Editing a minibinder against nucleoredoxin-like protein 2

The target is nucleoredoxin-like protein 2 from Centruroides: MNIISGSLVKRDKSQIQVNDALADAEIIGFYFSAHWCGPCRGFTPLLVSAYEEMKKLNYKFEVVFVSFDENEESLFDYMKESHGDWYALPYGSTDTEKLKKQFNIEGIPTLIILKKDGTLVNDDGVDDIEAKGAEAYKDWIK

The starting minibinder is: MLELKLEIAIEAIRNMPLKVQEIYRGYGISRYQVRHKIKRVVRERGLEEEVSEEDIEEIIEEFMYLFYNYPDIN

Backbone model:
Amino acid sequence: MNIISGSLVKRDKSQIQVNDALADAEIIGFYFSAHWCGPCRGFTPLLVSAYEEMKKLNYKFEVVFVSFDENEESLFDYMKESHGDWYALPYGSTDTEKLKKQFNIEGIPTLIILKKDGTLVNDDGVDDIEAKGAEAYKDWIK
Amino acid sequence: MLELKLEIAIEAIRNMPLKVQEIYRGYGISRYQVRHKIKRVVRERGLEEEVSEEDIEEIIEEFMYLFYNYPDIN
């Protein structure tokens, strides 16, 4: 994955190199979200449910949270409260602004679906999860 | 045209399972999310050349009104 670099963080604040975190992923979801965002707080549990089911089905889906939170504490509070056992860009990462520009992120929640090689599958991942849950993975890998 | 805009808004709502709709009625749904859902319906129906950006703004307003005022539209 060439779009981001350096380290990612988990909800327990441990760090891992991007290439190690994403090594087994075939589909990567960049999840643009924030703790202050009411609709995001509604959507996040739906994404968790789909993510957990995908793990049970051995679907190779990984999530990288890209936070719109205004401080590091809020980023981790949000992850601890309602996120799955996935990854986030560290608070203050320069990759956050690069991704916002590259994918023309105009609002949240947004879930951008990429293949491992960086190919855009679609930018409607929120809708896909809402409608299909874990079965969305089958559409994404085709 | 008014009938089509209403149909698009209703379809965008109905594309969400009832459980998902109830979650968003509690947490709110953003205009950004609604725009994406409406554009997806327009694209899937092949109506991109018939539905202008101004039309989309009107359909967003229809969606918001229906979603919050008529929860039994399904």

All structures and binding effects here are computed, not measured, and may be mistaken.

1. The binder's Ile23 rests on target Gly42 and Leu46, His36 hydrogen-bonds to target Asp124, and Lys37 forms salt bridges with target Asp127 and Glu130. If I23R/H36K/K37R were the only difference, would predicted binding stay the same? No, it would fall sharply, so the start remains the working design. Lys36 and Arg37 both pair with acids, but the binder's Arg40 and Arg43 lose salt bridges. Arg23 places a charge against nonpolar Leu46, which may be costly.

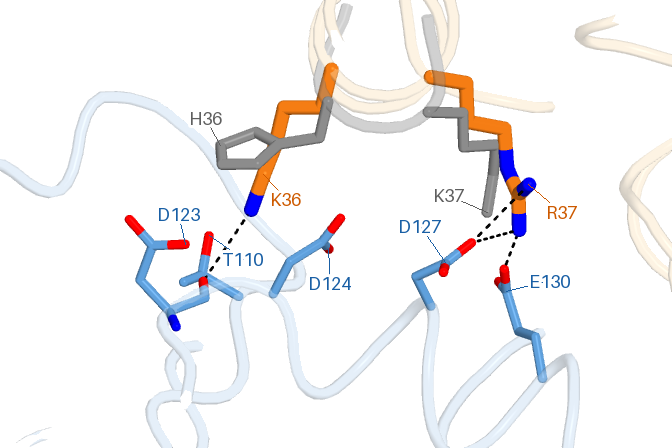
H36K and K37R near target Asp123, Asp124, Asp127 and Glu130, with old side chains gray, new ones orange and target residues blue. Here and below, any dashes link polar atoms that lie close in one sampled model; the description keeps to bonds found in a majority of the models.

2. The binder's Val20 contacts target Leu46 and Glu130, Tyr24 hydrogen-bonds to that glutamate, and Tyr27 covers target Gly38, Arg41 and Gly42. How does modelled binding shift, if at all, with V20A/Y24M/Y27L? It shifts far downward, and the mutant has no reliable placement on the target. Shrinking these side chains together probably strips too much contact surface from the second helix.

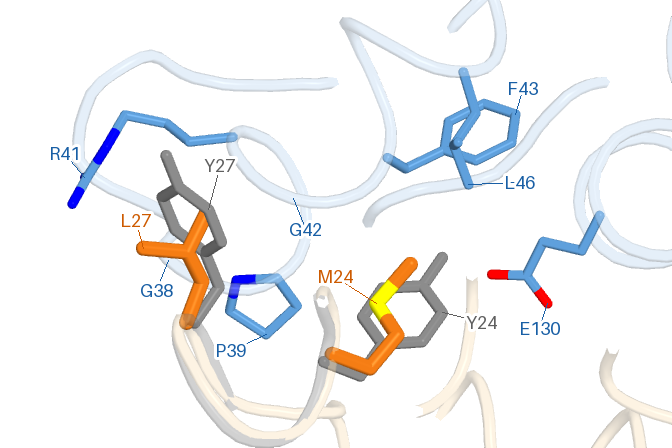
Y24M and Y27L beside target Gly38, Arg41, Gly42 and Glu130.

3. What would M16H/Y24L/Y32W do to target engagement? The binder's Met16 grazes target Glu130, Tyr24 hydrogen-bonds to it, and Tyr32 lies on target Glu106 and Gly107 while bonding to Thr110. The prediction is weaker engagement. His16 gains a hydrogen bond to target Asp127, but Leu24 and Trp32 only pack, and the binder's Ile23 leaves target Leu46. Losing the tyrosine bonds without much new packing may explain the decline.

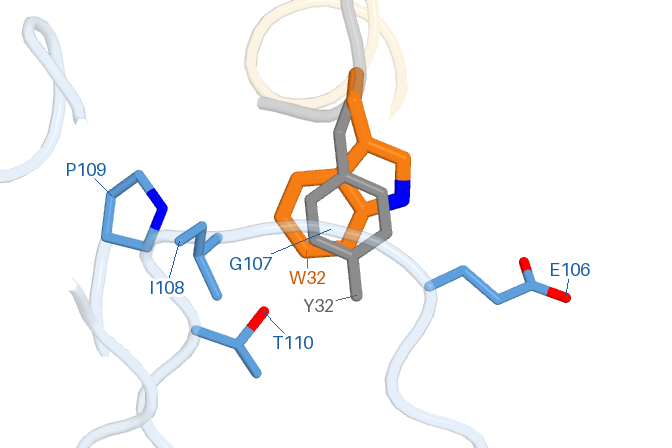
Y32W beside target Glu106, Gly107 and Thr110.

4. Besides Met16 and Tyr27, M16H/Y27I/R43K replaces the binder's Arg43, which pairs with target Asp124. Would computed binding be unchanged? No, it would drop steeply, leaving no trustworthy bound structure. Glycines have no side chain, so target Gly38 and Gly42 offer exposed backbone that plausibly suits a flat ring better than branched isoleucine.

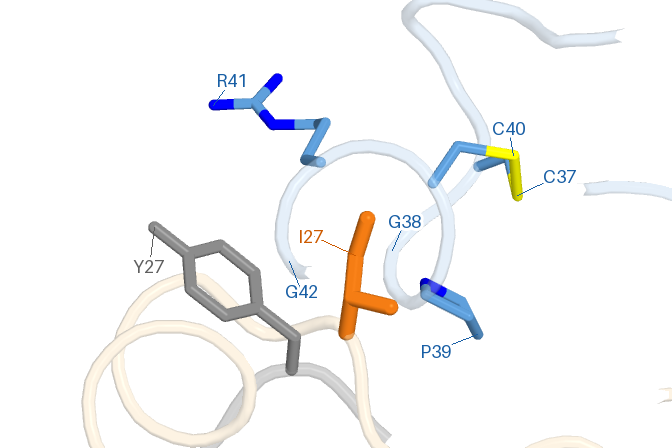
Y27I near target Gly38, Arg41 and Gly42, with the mutant laid onto the earlier design's pose.

5. The binder's Tyr27 and Tyr32 cover the target's Gly42 and Gly107 patches, and Arg40 contacts target Asp127 and Asp128. Which way does predicted binding move with Y27L/Y32K/R40K? It moves a long way down, and the position of the binder becomes uncertain. Lys40 keeps the charge, so removing both rings is the likelier cause, although no edit is tested alone.

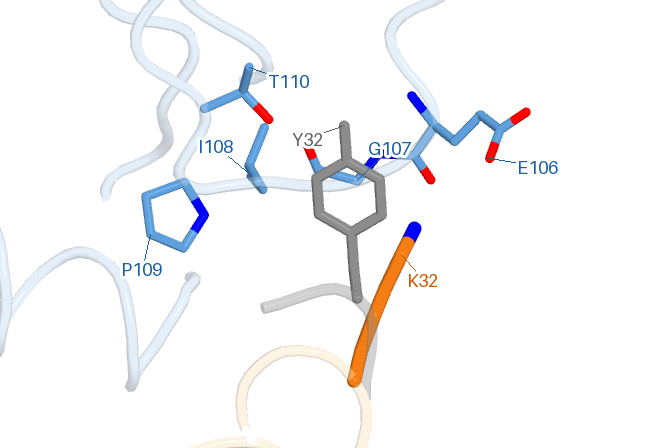
Y32K beside target Glu106, Gly107 and Thr110.

6. What follows for engagement from Y24A/G28L/K37N? The binder's Tyr24 and Lys37 both hold target Glu130, while loop residue Gly28 just brushes target Pro39. Engagement is expected to be much weaker, with no dependable complex. Alanine gives up the ring and asparagine the charge, which probably undermines the hold on Glu130. Leucine may also strain a loop that had a flexible glycine.

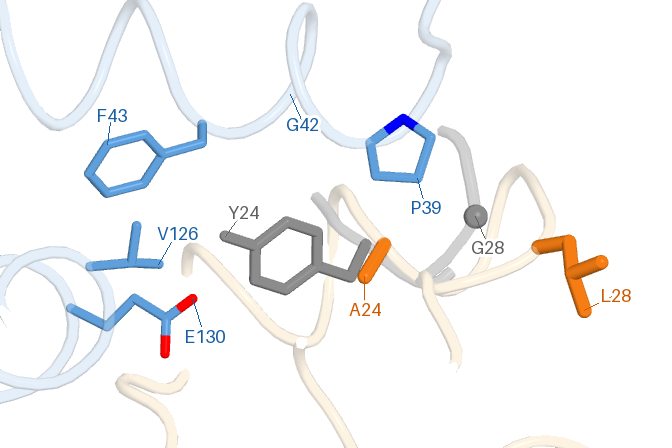
Y24A and G28L near target Pro39 and Glu130, with the mutant superimposed on the earlier design's pose.

7. Y27F/Q33E/R40K removes the binder's Tyr27 hydroxyl, changes Gln33 on target Pro109, and shortens Arg40 beside target Asp127 and Asp128. Would modelled binding hold steady? No, it would decrease greatly. Phe27 keeps target Arg41 and Gly42 but misses Gly38, and Lys40 pairs only with Asp127. Glu33 sits close to target Glu130, so repulsion between like charges is a likely contributor.

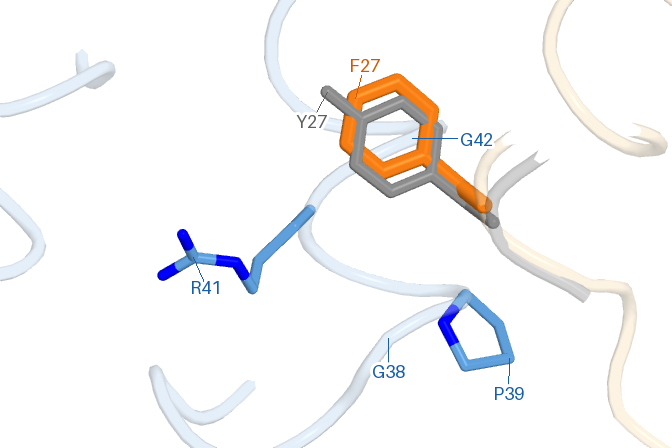
Y27F against target Gly38, Arg41 and Gly42.

8. The binder's Val20 and Tyr24 share target Glu130, and Tyr27 lies over target Gly42. Where does V20L/Y24A/Y27F take predicted binding? It takes it far lower, and no credible binding position emerges. A larger residue at 20 and a retained ring at 27 may be unable to make up for the space that Ala24 leaves empty.

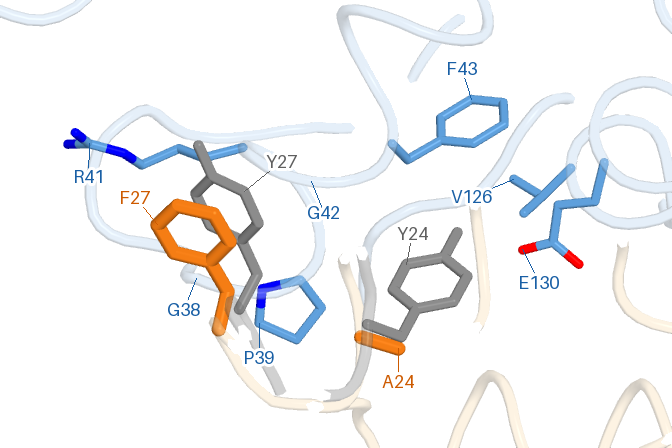
Y27F and Y24A near target Gly38, Gly42 and Glu130, with the mutant overlaid on the earlier design's pose.

9. Y24R/Y27N/S30F replaces the same two binder tyrosines, along with Ser30, which lightly touches target Pro39 and Ile108. What is the expected effect on engagement? It is probably far weaker, and the model cannot place the binder with confidence. Arginine could in principle pair with target Glu130, but polar replacements may cover this surface poorly, and Phe30 may crowd the loop.

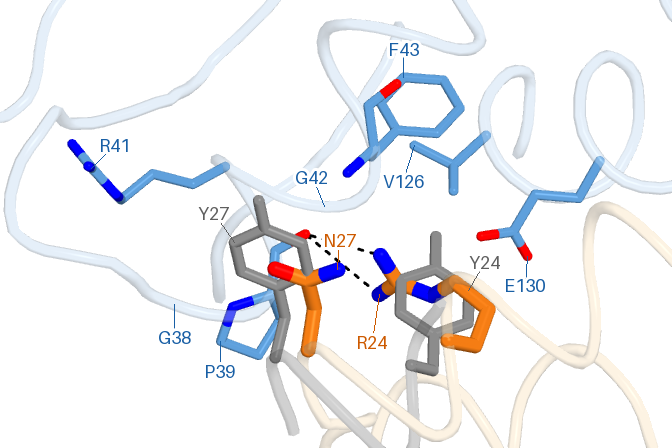
Y24R and Y27N beside target Pro39, Gly42 and Glu130.

10. The binder's His36 hydrogen-bonds to target Asp124, while Lys39 and Glu62 have no lasting target contact. With H36R/K39R/E62L, would predicted binding remain the same? No, it would increase, and this mutant becomes the working design. Arg36 forms salt bridges with target Asp123 and Asp124 and bonds to the Asp123 backbone. The binder's Arg40 takes over Asp124 from Arg43, and Tyr32 gains target Ile108. Arginine's reach and charge plausibly suit this acidic patch, though the other edits, still away from the target, could help indirectly.

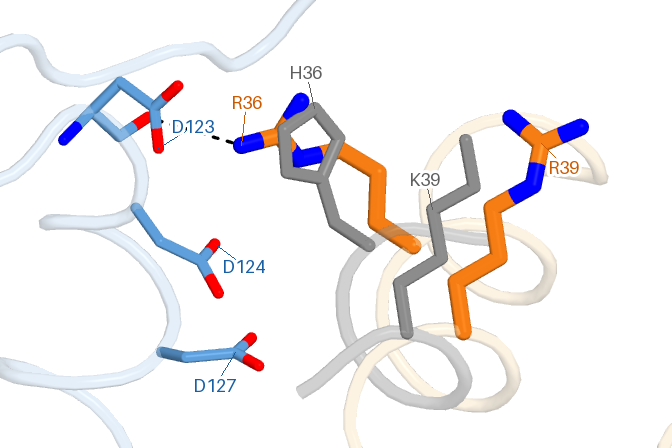
H36R and K39R, shown with target Asp123, Asp124 and Asp127.

11. In the working design, Tyr27 covers target Arg41 and Gly42, Ser30 skims target Pro39 and Ile108, and Arg40 bridges target Asp124 and Asp127. How does computed binding respond to Y27R/S30Y/R40E? It falls heavily, without a reliable bound arrangement. Repulsion is a reasonable guess, since Arg27 would face the target's arginine and Glu40 its aspartates.

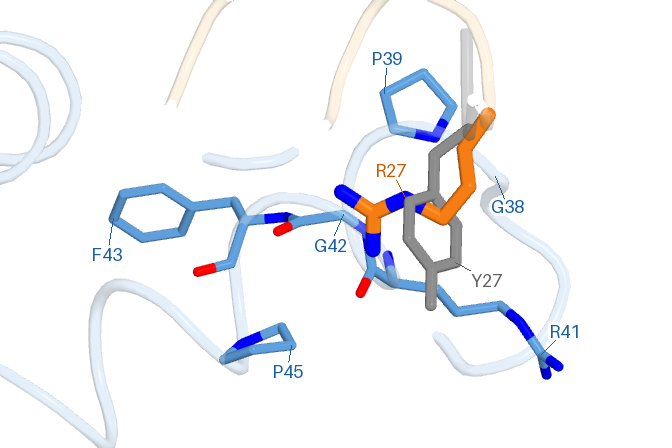
Y27R near target Arg41 and Gly42, with the mutant laid onto the earlier design's pose.

12. What would G28P/R36E/R40M mean for engagement? The binder's Gly28 grazes target Pro39, and Arg36 and Arg40 between them pair with target Asp123, Asp124 and Asp127. Much weaker engagement is predicted. Pro28 still makes only glancing contact, Met40 lies on the aspartates without balancing their charge, and Glu36 approaches target Glu106. Exchanging attraction for repulsion probably accounts for much of the loss.

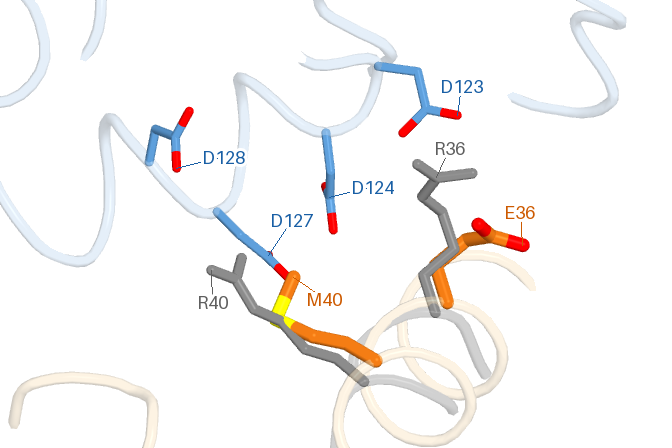
R40M and R36E beside target Asp123, Asp124 and Asp127.

13. The binder's Pro17 brushes target Glu130 and Ala131, Ile23 sits on target Gly42 and Leu46, and Arg36 pairs with target Asp123 and Asp124. Would P17L/I23L/R36H leave modelled binding as it is? No, it would lower it greatly. Leu17 gains a backbone hydrogen bond to Glu130, but Leu23 loses Gly42 and His36 reaches only Asp124. The restored histidine may undo the earlier gain, though either leucine could share the blame.

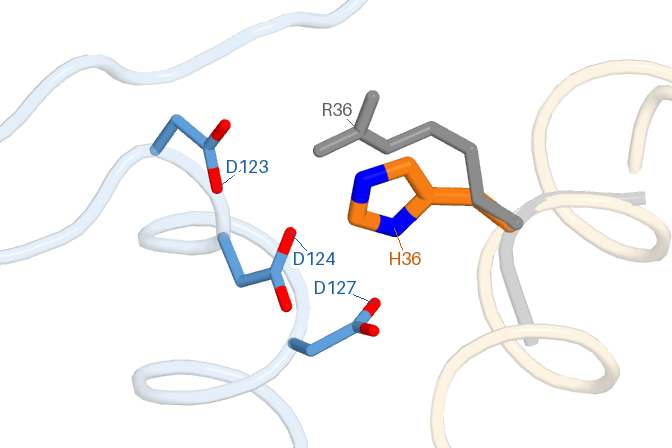
R36H beside target Asp123, Asp124 and Asp127.

14. I29Y/Q33R/R36K changes the binder's Ile29, at the edge of target Pro39, Gln33 on target Pro109, and Arg36 at the aspartate pair. Does predicted binding shift? It shifts downward. Tyr29 hydrogen-bonds to target Glu130 and Arg33 bridges target Asp124 and Glu130, but Lys36 merely rests on Asp124, and the binder's Arg40 loses its salt bridge there. The new bonds may come at the expense of better ones, though the contacts do not settle this.

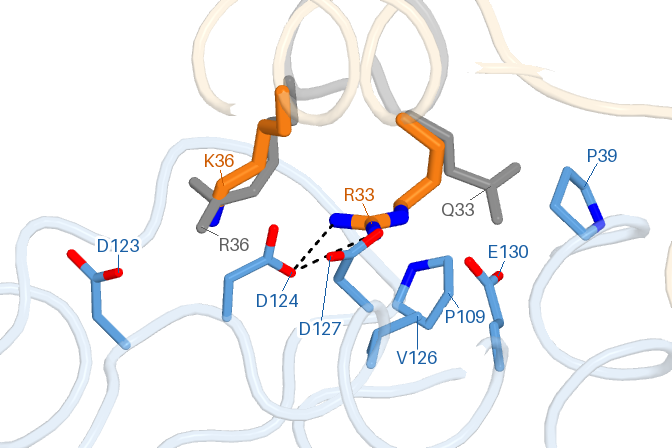
Q33R and R36K near target Pro109, Asp123, Asp124 and Glu130.

15. The binder's Gly28 borders target Pro39, Tyr32 spans target Glu106 to Ile108 and bonds to Thr110, and Arg36 holds the aspartate pair. What is the likely consequence of G28N/Y32W/R36M? The model predicts far weaker engagement. Asn28 adds little, and Trp32 hydrogen-bonds to Thr110 and the Gly107 backbone. Met36 touches target Asp124 but cannot form salt bridges, which seems the clearest cost.

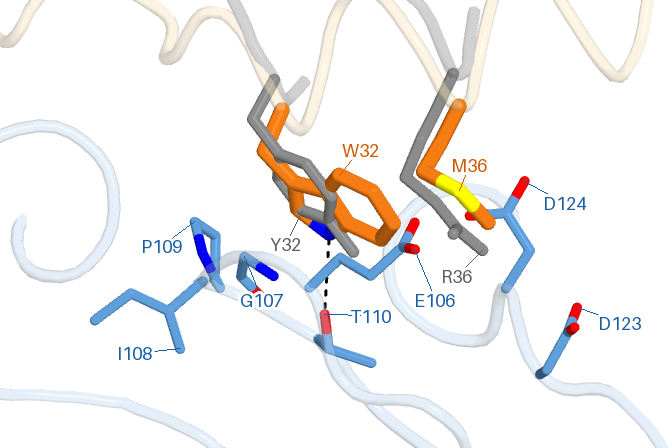
Y32W and R36M near target Gly107, Thr110, Asp123 and Asp124.

16. The binder's Tyr24 hydrogen-bonds to target Glu130, Tyr32 does so to target Thr110, and Gln33 rests on target Pro109. If Y24F/Y32I/Q33M were the only change, would predicted binding stay level? No, it would rise, and these edits are kept. Phe24 nestles among target Pro39, Gly42, Phe43, Leu46 and Glu130. Ile32 contacts target Gly107 and Ile108, and Met33 stays on Pro109. The binder's Ser30 now bonds to the Ile108 backbone, while Arg36 trades target Asp123 for Thr110. Without its hydroxyl, the ring at 24 probably fits the nonpolar patch better, though the credit cannot be separated from the other edits.

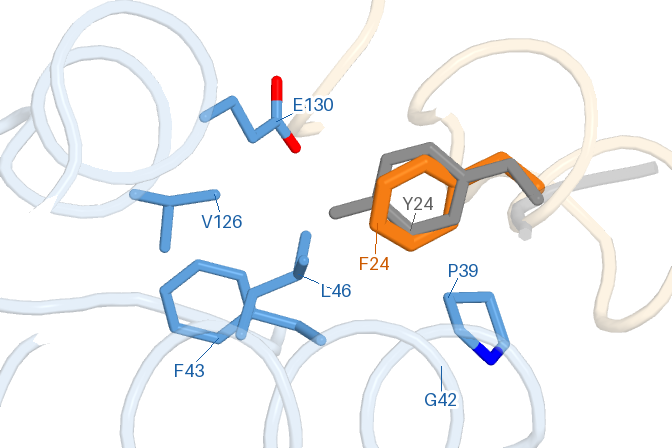
Y24F among target Pro39, Gly42, Phe43, Leu46 and Glu130.

The best design carries Y24F/Y32I/Q33M/H36R/K39R/E62L, has a confidently modelled interface, and is predicted to bind better than the start: MLELKLEIAIEAIRNMPLKVQEIFRGYGISRIMVRRKIRRVVRERGLEEEVSEEDIEEIIELFMYLFYNYPDIN

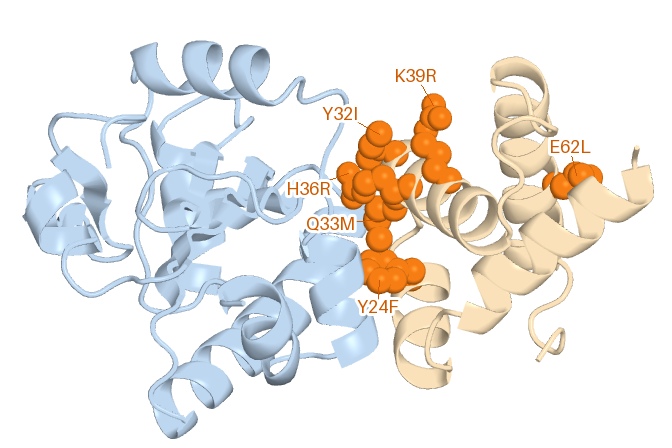
The whole final complex, with the target pale blue, the binder pale orange and side chains that differ from the start as orange spheres.

The predictions favor nonpolar cover for the target's Pro39, Gly42, Phe43 and Leu46, supplied by the binder's Ile23 and Phe24, with Tyr27 across target Gly38, Arg41 and Gly42. Every mutant that replaces Tyr27 fares far worse, although other edits always accompany it. Along target Gly107 to Pro109, they favor a small Ser30 that can bond to the backbone, and accept nonpolar Ile32 and Met33.

On the acidic side, they favor Lys37 and Arg40 against target Asp127 and Glu130, and arginine at 36, which in the final model bonds to target Thr110 and the Pro109 backbone while resting on Asp124. They argue against acids at binder positions 33, 36 and 40, against losing the rings at 24 and 27, and against assuming that a new hydrogen bond repays lost packing or charge pairing.